Student: One face of LpoB, the penicillin-binding protein activator from Desulfuromonadales, combines a greasy helix with strands carrying both positive and negative charges. How can one small binder suit both?

The target is: MNNVIRIMLILALLCSGCAQTGHHYTDPAIGLGYIKKIAILPLENFTARKGIEERSRELLTTRILGHGLYEVVEKGELHRFLRDEIRSSEKELIDQRIAKRMAREFNIDAYIAGSVDEYTEVRNGSYTYPEIAISLRMVDIKTGNIIWKASHNANGYSTAGRLLGLSAEDTNSVLFRLIDNLLATLSES

The starting binder, 94 residues long, is: DEFEFLESLFTFYRKKNKGETYLFKRLFRLYKRYLKAPKKKQKKIEEIIKKYKGEADFYIFILKKSDDESVLWEFARLLLKMFKEFEEVLDENQ

Co-folded model of the target and the binder:
């Protein structure tokens, strides 16, 4: 196998894709205005950075409440429910039986689930900056259908910051911006 | 080989997910690290790819006949699990 040729093919795929910062999906036949109360589930962590998923979920909750988007199930109550349900089941993920019990317990219209898909400290010479990617979905509790989905990435790179010797945007600031970008795709639906 | 499989996976995912995503960037960075890694780590990564091949082929089979968002979501999760295992191998005692 010629690794140089393989690298060139991968580079061509990256170049032909055009730079987009994210994607979202909303069910075009159904608006989201009927959603009043949600649960925000623990996020999966597909990165090597421990704790980033907890920080992301906390900020997501804060931003949803700050924008007044939805009523959110109290975190401690949801945590106790999920811990009890997960211990009685063999898997860490929410299945339809657990979703039905959650709906009855908390009277929710939907839940948000998702994951942190990347956290990398990208090195560009002596300049290091965070790159973070998050995927979220909202699932209608009654139908089990995904009614909203968004995936975005953001990074702390600044050309001016690198050239002037300033620090990159920090992880929390990048994460704040990333989460607001994700939530913007819910607006006016 | 295992990397031909990865290339086909990402070509297929890109068609279904409408364009470039951060997953391609992450794969590219992981592949570069793989090429520079010791042979022992390279073999571990190749075994990880083999581990996921059967399940990935199953999702591809379904997705060729369906645009089900739940199945596409599960396929993305499979890819992300595989990348996490790659990074864990590559990050060992650097």
């Amino acid at each position: 196998m010629n690794n140089v040729i393989r690298i060139m093919l991968i580079l061509a795929l990256l170049c032909s894709g055009c730079a987009q910062t994210g994607h979202h999906y909303t069910d075009p036949a159904i608006g989201l205005g009927y959603i009043k109360k949600i649960a925000i589930l623990p996020l999966e962590n597909f990165t090597a950075r421990k704790g980033i998923e907890e920080r992301s979920r906390e900020l997501l909750t804060t931003r949803i409440l700050g924008h007044g988007l939805y009523e959110v199930v109290e975190k401690g109550e949801l945590h106790r429910f999920l811990r009890d349900e997960i211990r009685s089941s063999e898997k860490e993920l929410i299945d339809q039986r657990i979703a039905k019990r959650m709906a009855r317990e908390f009277n929710i219209d939907a839940y948000i689930a998702g994951s942190v898909d990347e956290y990398t400290e990208v090195r560009n010479g002596s300049y290091t900056y965070p790159e973070i990617a998050i995927s979220l979905r909202m699932v209608d509790i009654k139908t089990g259908n995904i009614i909203w989905k968004a995936s975005h990435n953001a990074n702390g790179y600044s050309t001016a910051g690198r050239l002037l010797g300033l620090s990159a945007e920090d992880t929390n600031s990048v994460l704040f911006r990333l989460i607001d970008n994700l939530l913007a795709t819910l607006s006016e639906s | 080989d295992e990397f031909e499989f990865l290339e086909s996976l990402f070509t297929f995912y890109r068609k279904k997910n409408k364009g470039e995503t951060y997953l391609f960037k992450r794969l590219f960075r992981l592949y570069k690290r793989y090429l520079k890694a010791p042979k022992k780590k390279q073999k571990k990564i190749e075994e990880i790819i083999k581990k996921y091949k059967g399940e990935a082929d199953f999702y591809i089979f379904i997705l060729k006949k369906s645009d089900d968002e739940s199945v596409l979501w599960e396929f993305a999760r499979l890819l992300l699990k595989m990348f996490k295992e790659f990074e864990e191998v590559l990050d060992e005692n650097q």

Tutor: We can compare mutants with the running best, at first the starting binder. All structures and binding effects here are computed, not measured.

Student: Take tyrosine 22 to glycine with tryptophan 73 to isoleucine. Is this mutant predicted to bind more weakly or more strongly?

Tutor: The binder's Tyr22 hydrogen-bonds to the target's Asp117 and Ser135, while its Trp73 lies against Gly114, Ser135, Arg137 and Lys149. More weakly, the prediction says, with no reliable pose. Losing both rings probably strips too much cover from the strands.

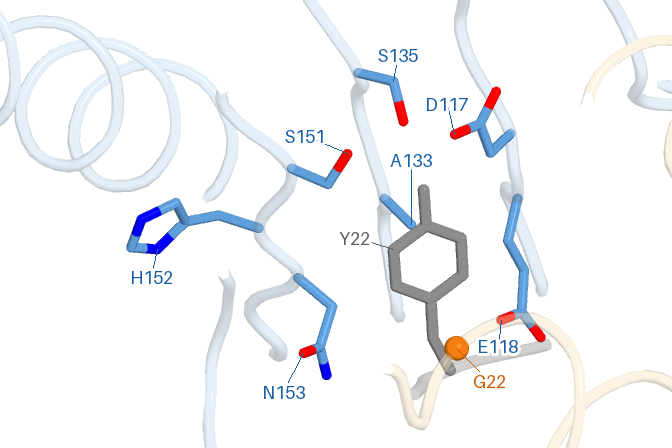
Tyrosine 22 to glycine, overlaid on the earlier pose near Asp117 and Ser135, with old side chains gray, new ones orange and target residues blue. In every panel, a dashed line is a polar contact in that particular model; only those that persist from model to model count as bonds in the text.

Student: Does arginine 26 to asparagine with tyrosine 31 to tryptophan tighten the predicted hold?

Tutor: Arg26 hydrogen-bonds to the target's backbone at Phe46 and Asp117; Tyr31 rests on its Arg6, Ile7 and Ile10. Seemingly not: the modelled grip loosens and placement becomes uncertain. Asparagine may be too short, or tryptophan too bulky.

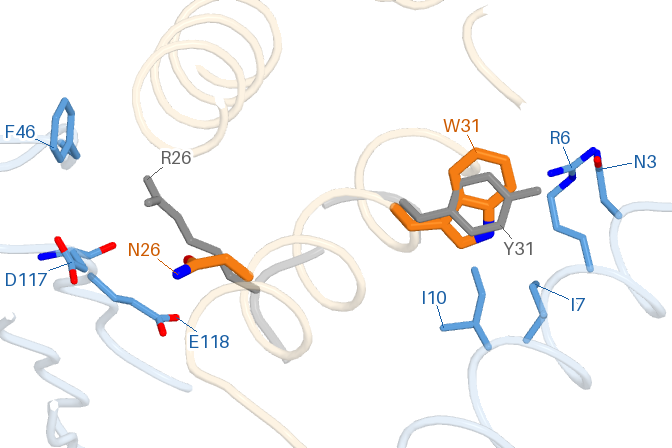
Arginine 26 to asparagine and tyrosine 31 to tryptophan, overlaid on the earlier pose near Asp117 and Ile7.

Student: Would tryptophan 73 to aspartate with arginine 77 to valine compromise the hold?

Tutor: Trp73 covers the strands, and Arg77 pairs with the target's Glu44 beside Phe46. Yes, the predicted hold suffers, and no convincing complex emerges. Aspartate might complement the target's Arg137 and Lys149, but that apparently cannot offset losing a ring and a salt bridge.

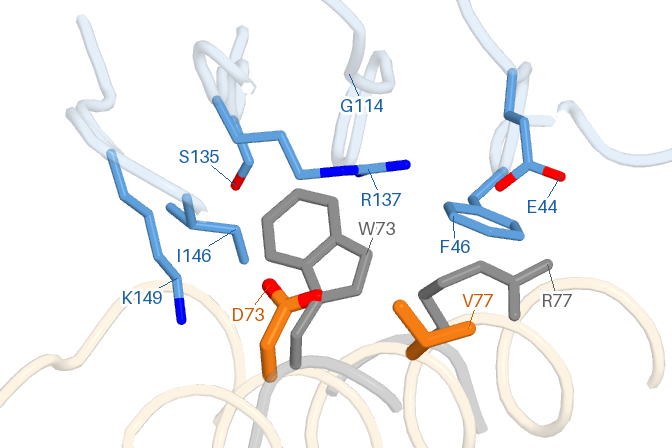
Tryptophan 73 to aspartate and arginine 77 to valine, near Arg137, Lys149 and Glu44.

Student: Does glutamate 20 to aspartate with leucine 35 to alanine improve recognition?

Tutor: Glu20 grazes the target's Gln20 and His23; Leu35 meets its Asn3 and Ile7. No, predicted recognition worsens, leaving the pose unsettled. These peripheral contacts do not clearly explain why.

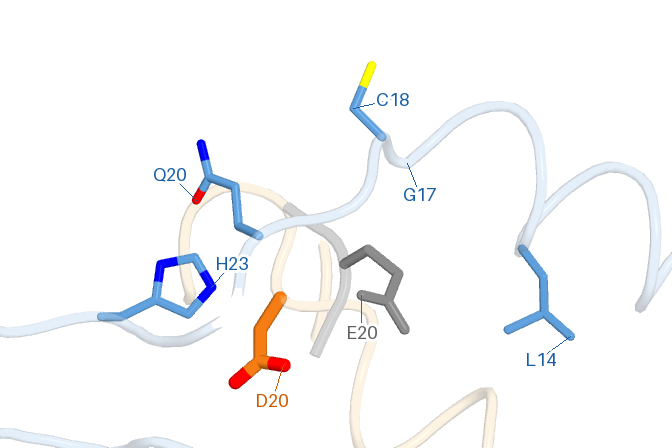
Glutamate 20 to aspartate, overlaid on the earlier pose near Gln20 and His23.

Student: With glutamate 69 to glutamine and serine 70 to asparagine, is the complex more or less stable?

Tutor: Glu69 forms a salt bridge with the target's Lys149, and Ser70 brushes Ile146. Much more stable, by prediction, making this the running best. Gln69 hydrogen-bonds to Lys149 and packs against Tyr25 and Ile146; Asn70 meets Ile146 and bonds to Gly144's backbone. The binder's Asn17 and Glu20 also settle against His23. Neutral amides plausibly suit this partly greasy patch, though their contributions cannot be separated.

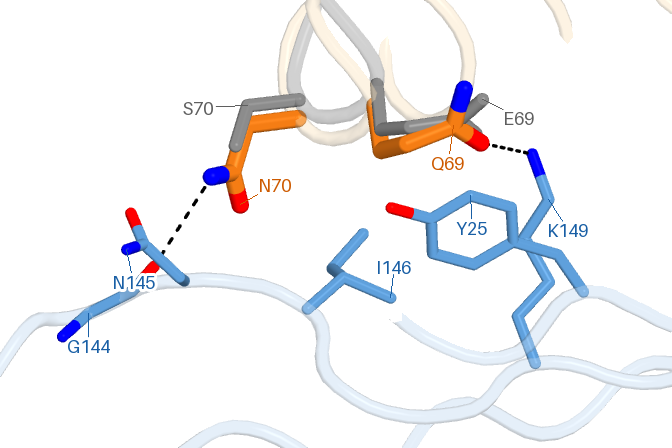
Glutamate 69 to glutamine and serine 70 to asparagine, near Tyr25, Ile146 and Lys149.

Student: Would lysine 84 to arginine with glutamate 87 to phenylalanine improve our hit?

Tutor: Lys84 bonds to the backbone of the target's Asn45 and leans on Phe46, which Glu87 only skims. No, a large predicted setback, without a dependable pose. Added bulk may crowd that loop.

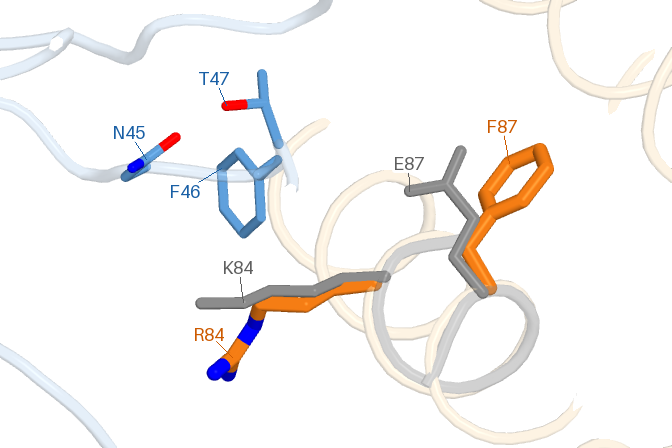
Lysine 84 to arginine and glutamate 87 to phenylalanine, overlaid on the earlier pose near Asn45 and Phe46.

Student: With threonine 11 to leucine and phenylalanine 28 to leucine, is the mutant predicted to bind more weakly or more strongly?

Tutor: On the target's helix, Thr11 grazes Leu13, and Phe28 contacts Ile10 and Leu11. More strongly, by prediction, so both substitutions join the running best. The binder's Leu11 still just brushes Leu13, and Leu28 keeps only Ile10. Contacts do not explain the gain; leucine may favor the binder's own helices.

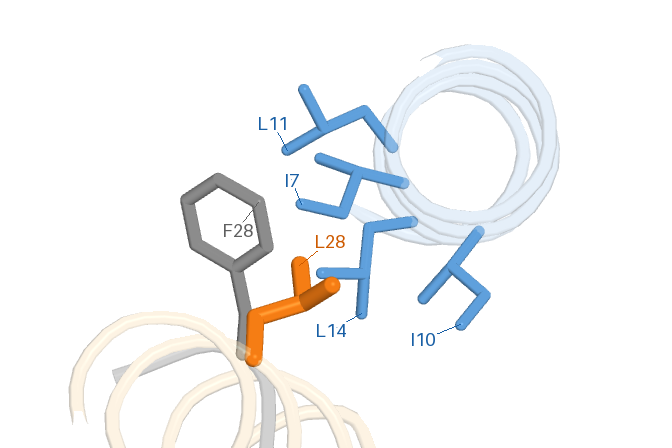
Phenylalanine 28 to leucine, near the target's Ile10 and Leu11.

Student: Does glutamine 69 to histidine with tryptophan 73 to methionine tighten the modelled grip?

Tutor: Gln69 engages the target's Tyr25, Ile146 and Lys149, with Trp73 on the strands alongside. Seemingly not: the computed grip loosens greatly, and docking becomes unreliable. Methionine may lack the necessary flat surface, although histidine could also contribute.

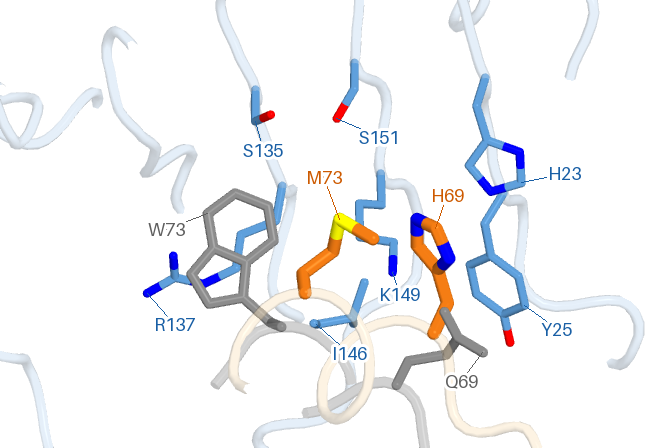
Glutamine 69 to histidine and tryptophan 73 to methionine, overlaid on the earlier pose near Tyr25, Arg137 and Lys149.

Student: Would phenylalanine 3 to tyrosine with lysine 84 to arginine compromise the hold?

Tutor: Phe3 lightly contacts the target's Arg6, and Lys84 holds Asn45 and Phe46. Yes, the predicted hold weakens. Tyr3 grazes Asn3 instead, and the binder's Tyr31 loses Arg6. Arg84 preserves lysine's contacts, which casts suspicion on Tyr3 here and Phe87 earlier without clearing arginine.

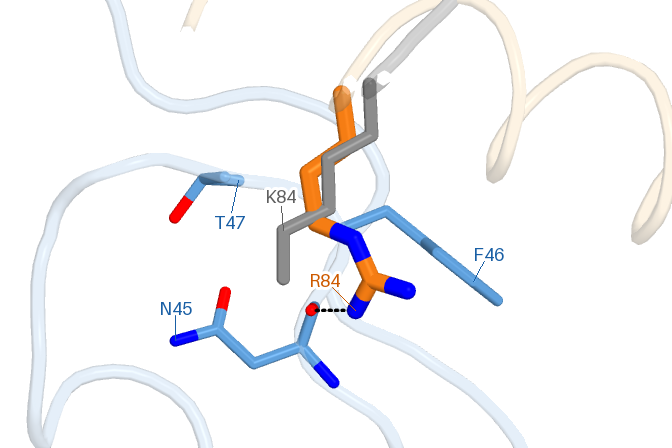
Lysine 84 to arginine, near Asn45 and Phe46.

Student: Does leucine 35 to phenylalanine with arginine 77 to asparagine improve recognition?

Tutor: Leu35 now has no lasting target contact, while Arg77 engages Glu44 and Phe46. No, modelled recognition worsens sharply, with no trustworthy pose. Like valine, asparagine lacks the charge and reach for Glu44, a plausible but unisolated cause.

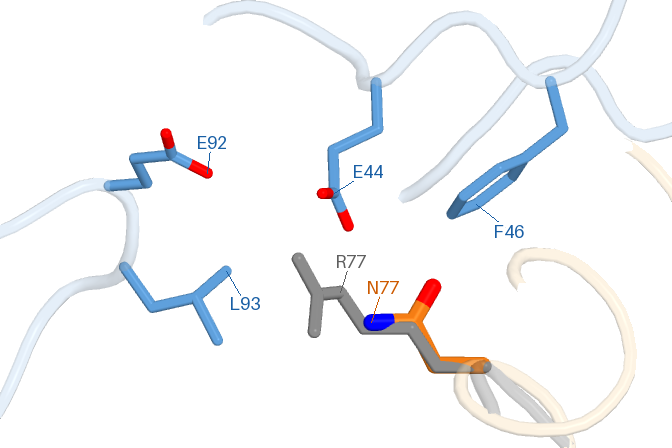
Arginine 77 to asparagine, overlaid on the earlier pose near Glu44 and Phe46.

Student: With isoleucine 60 to valine and alanine 76 to lysine, is the complex more or less stable?

Tutor: Neither original residue steadily touches the target. Far more stable in the model, and this becomes the running best. Val60 stays off the interface, but Lys76 forms a salt bridge with the target's Asp117 and a hydrogen bond with Ser135. Reaching that acid probably helps, though valine may contribute internally.

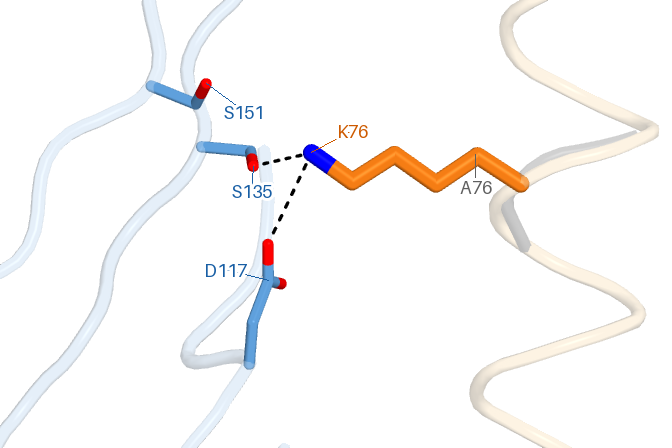
Alanine 76 to lysine, near Asp117 and Ser135.

Student: Would phenylalanine 3 to leucine with arginine 29 to tyrosine improve our hit?

Tutor: Phe3 now packs against the target's Arg6, and Arg29 pairs with Glu118. No, an expected setback. Neither replacement keeps a steady contact, and the binder's Arg26 and Glu20 lose their Glu118 bridge and Ser151 packing, respectively. Leaving Glu118 unpaired may be costly.

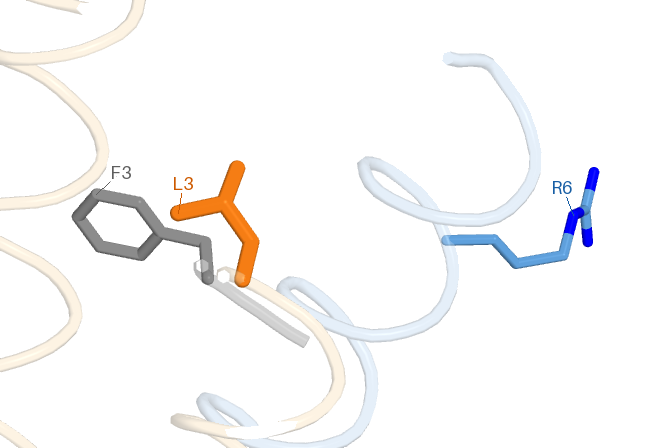
Phenylalanine 3 to leucine, near Arg6.

Student: With tyrosine 22 to phenylalanine and leucine 27 to aspartate, is the mutant expected to bind more weakly or more strongly?

Tutor: Tyr22 bonds to the target's Asp117 and Ser135; Leu27 rests on Ile10. More weakly, as modelled, despite some new contacts elsewhere. Phe22 retains packing on Asp117, Ala133 and Asn153 but loses both hydrogen bonds, while Asp27 hardly reaches Ile10. The missing hydroxyl or the charge beside a greasy helix could each hurt.

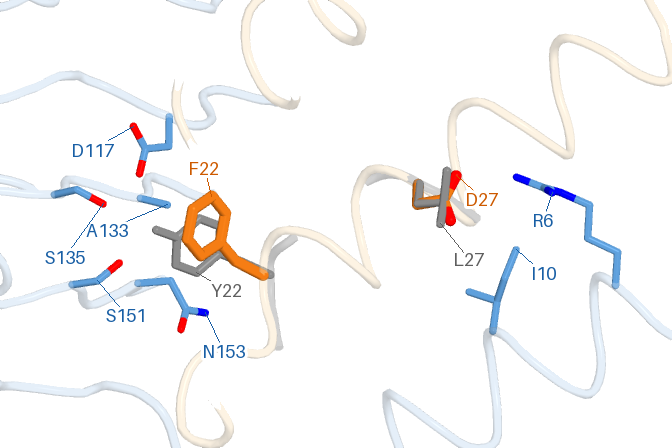
Tyrosine 22 to phenylalanine and leucine 27 to aspartate, near Asp117, Ser135 and Ile10.

Student: Does arginine 14 to threonine with leucine 80 to tyrosine tighten the computed hold?

Tutor: Arg14 hydrogen-bonds to the target's Ser16, and Leu80 sits against Phe46 and Asp117. Seemingly not: the predicted grip is far looser. Thr14 loses contact and Tyr80 keeps leucine's partners. The binder's Lys76 gains a bond to Ser151, but its Asn17 and Lys18 lose contacts with His23, suggesting that their loop shifts.

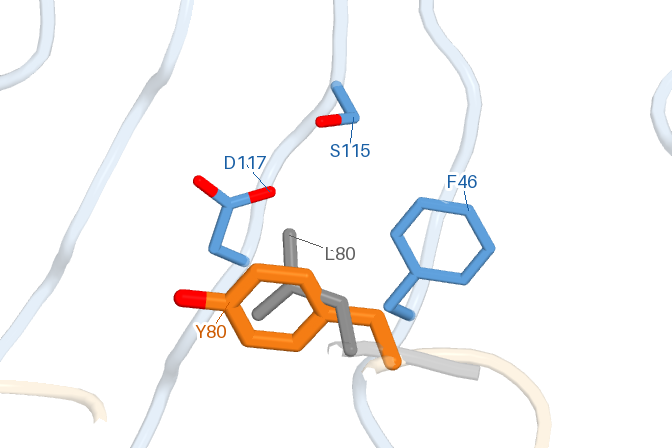
Leucine 80 to tyrosine, near Phe46 and Asp117.

Student: Would threonine 21 to glycine with phenylalanine 24 to valine compromise the hold?

Tutor: Thr21 touches the target's Cys18, and Phe24 covers Leu13 and Leu14. Unlikely; the modelled hold stays about the same, and the running best stands. Gly21 loses contact and the binder's Lys18 drops its His23 bond, but Val24 still meets both leucines, so a smaller hydrophobic group may suffice.

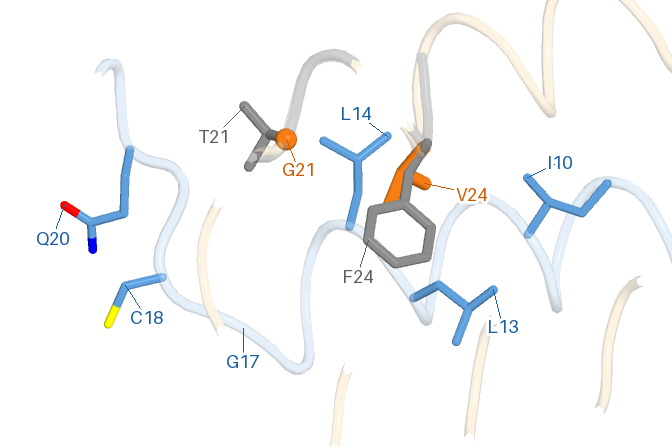
Threonine 21 to glycine and phenylalanine 24 to valine, near Cys18, Leu13 and Leu14.

Student: Which design is best overall?

Tutor: The one carrying Leu11, Leu28, Val60, Gln69, Asn70 and Lys76, predicted to bind far better than the start.

Its sequence is: DEFEFLESLFLFYRKKNKGETYLFKRLLRLYKRYLKAPKKKQKKIEEIIKKYKGEADFYVFILKKSDDQNVLWEFKRLLLKMFKEFEEVLDENQ

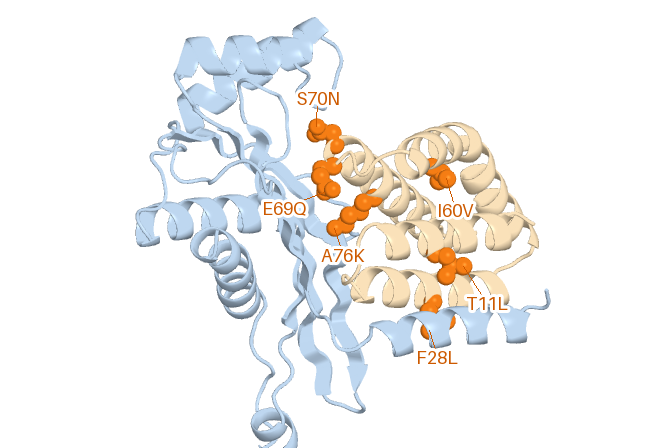
The final complex, with the target pale blue, the binder pale orange and changed side chains as orange spheres.

Student: What does this target want from a binder?

Tutor: The substitutions come in pairs, so individual roles are inferred. On the strands, the predictions favor tryptophan at binder position 73 and hydrogen-bonding tyrosine at 22. They favor long positive side chains at 76, 77, 26 and 29, facing the target's Asp117, Glu44 and Glu118, and neutral amides at 69 and 70 beside Ile146. Hydrophobic residues at 24, 27 and 28 suit the target's helix, with Arg14 reaching Ser16, while the binder's Leu80 and Lys84 fit against Phe46. The predictions disfavor shrinking the aromatic anchors, removing positive partners from the acids, putting charge beside Ile10, and adding bulk around Phe46.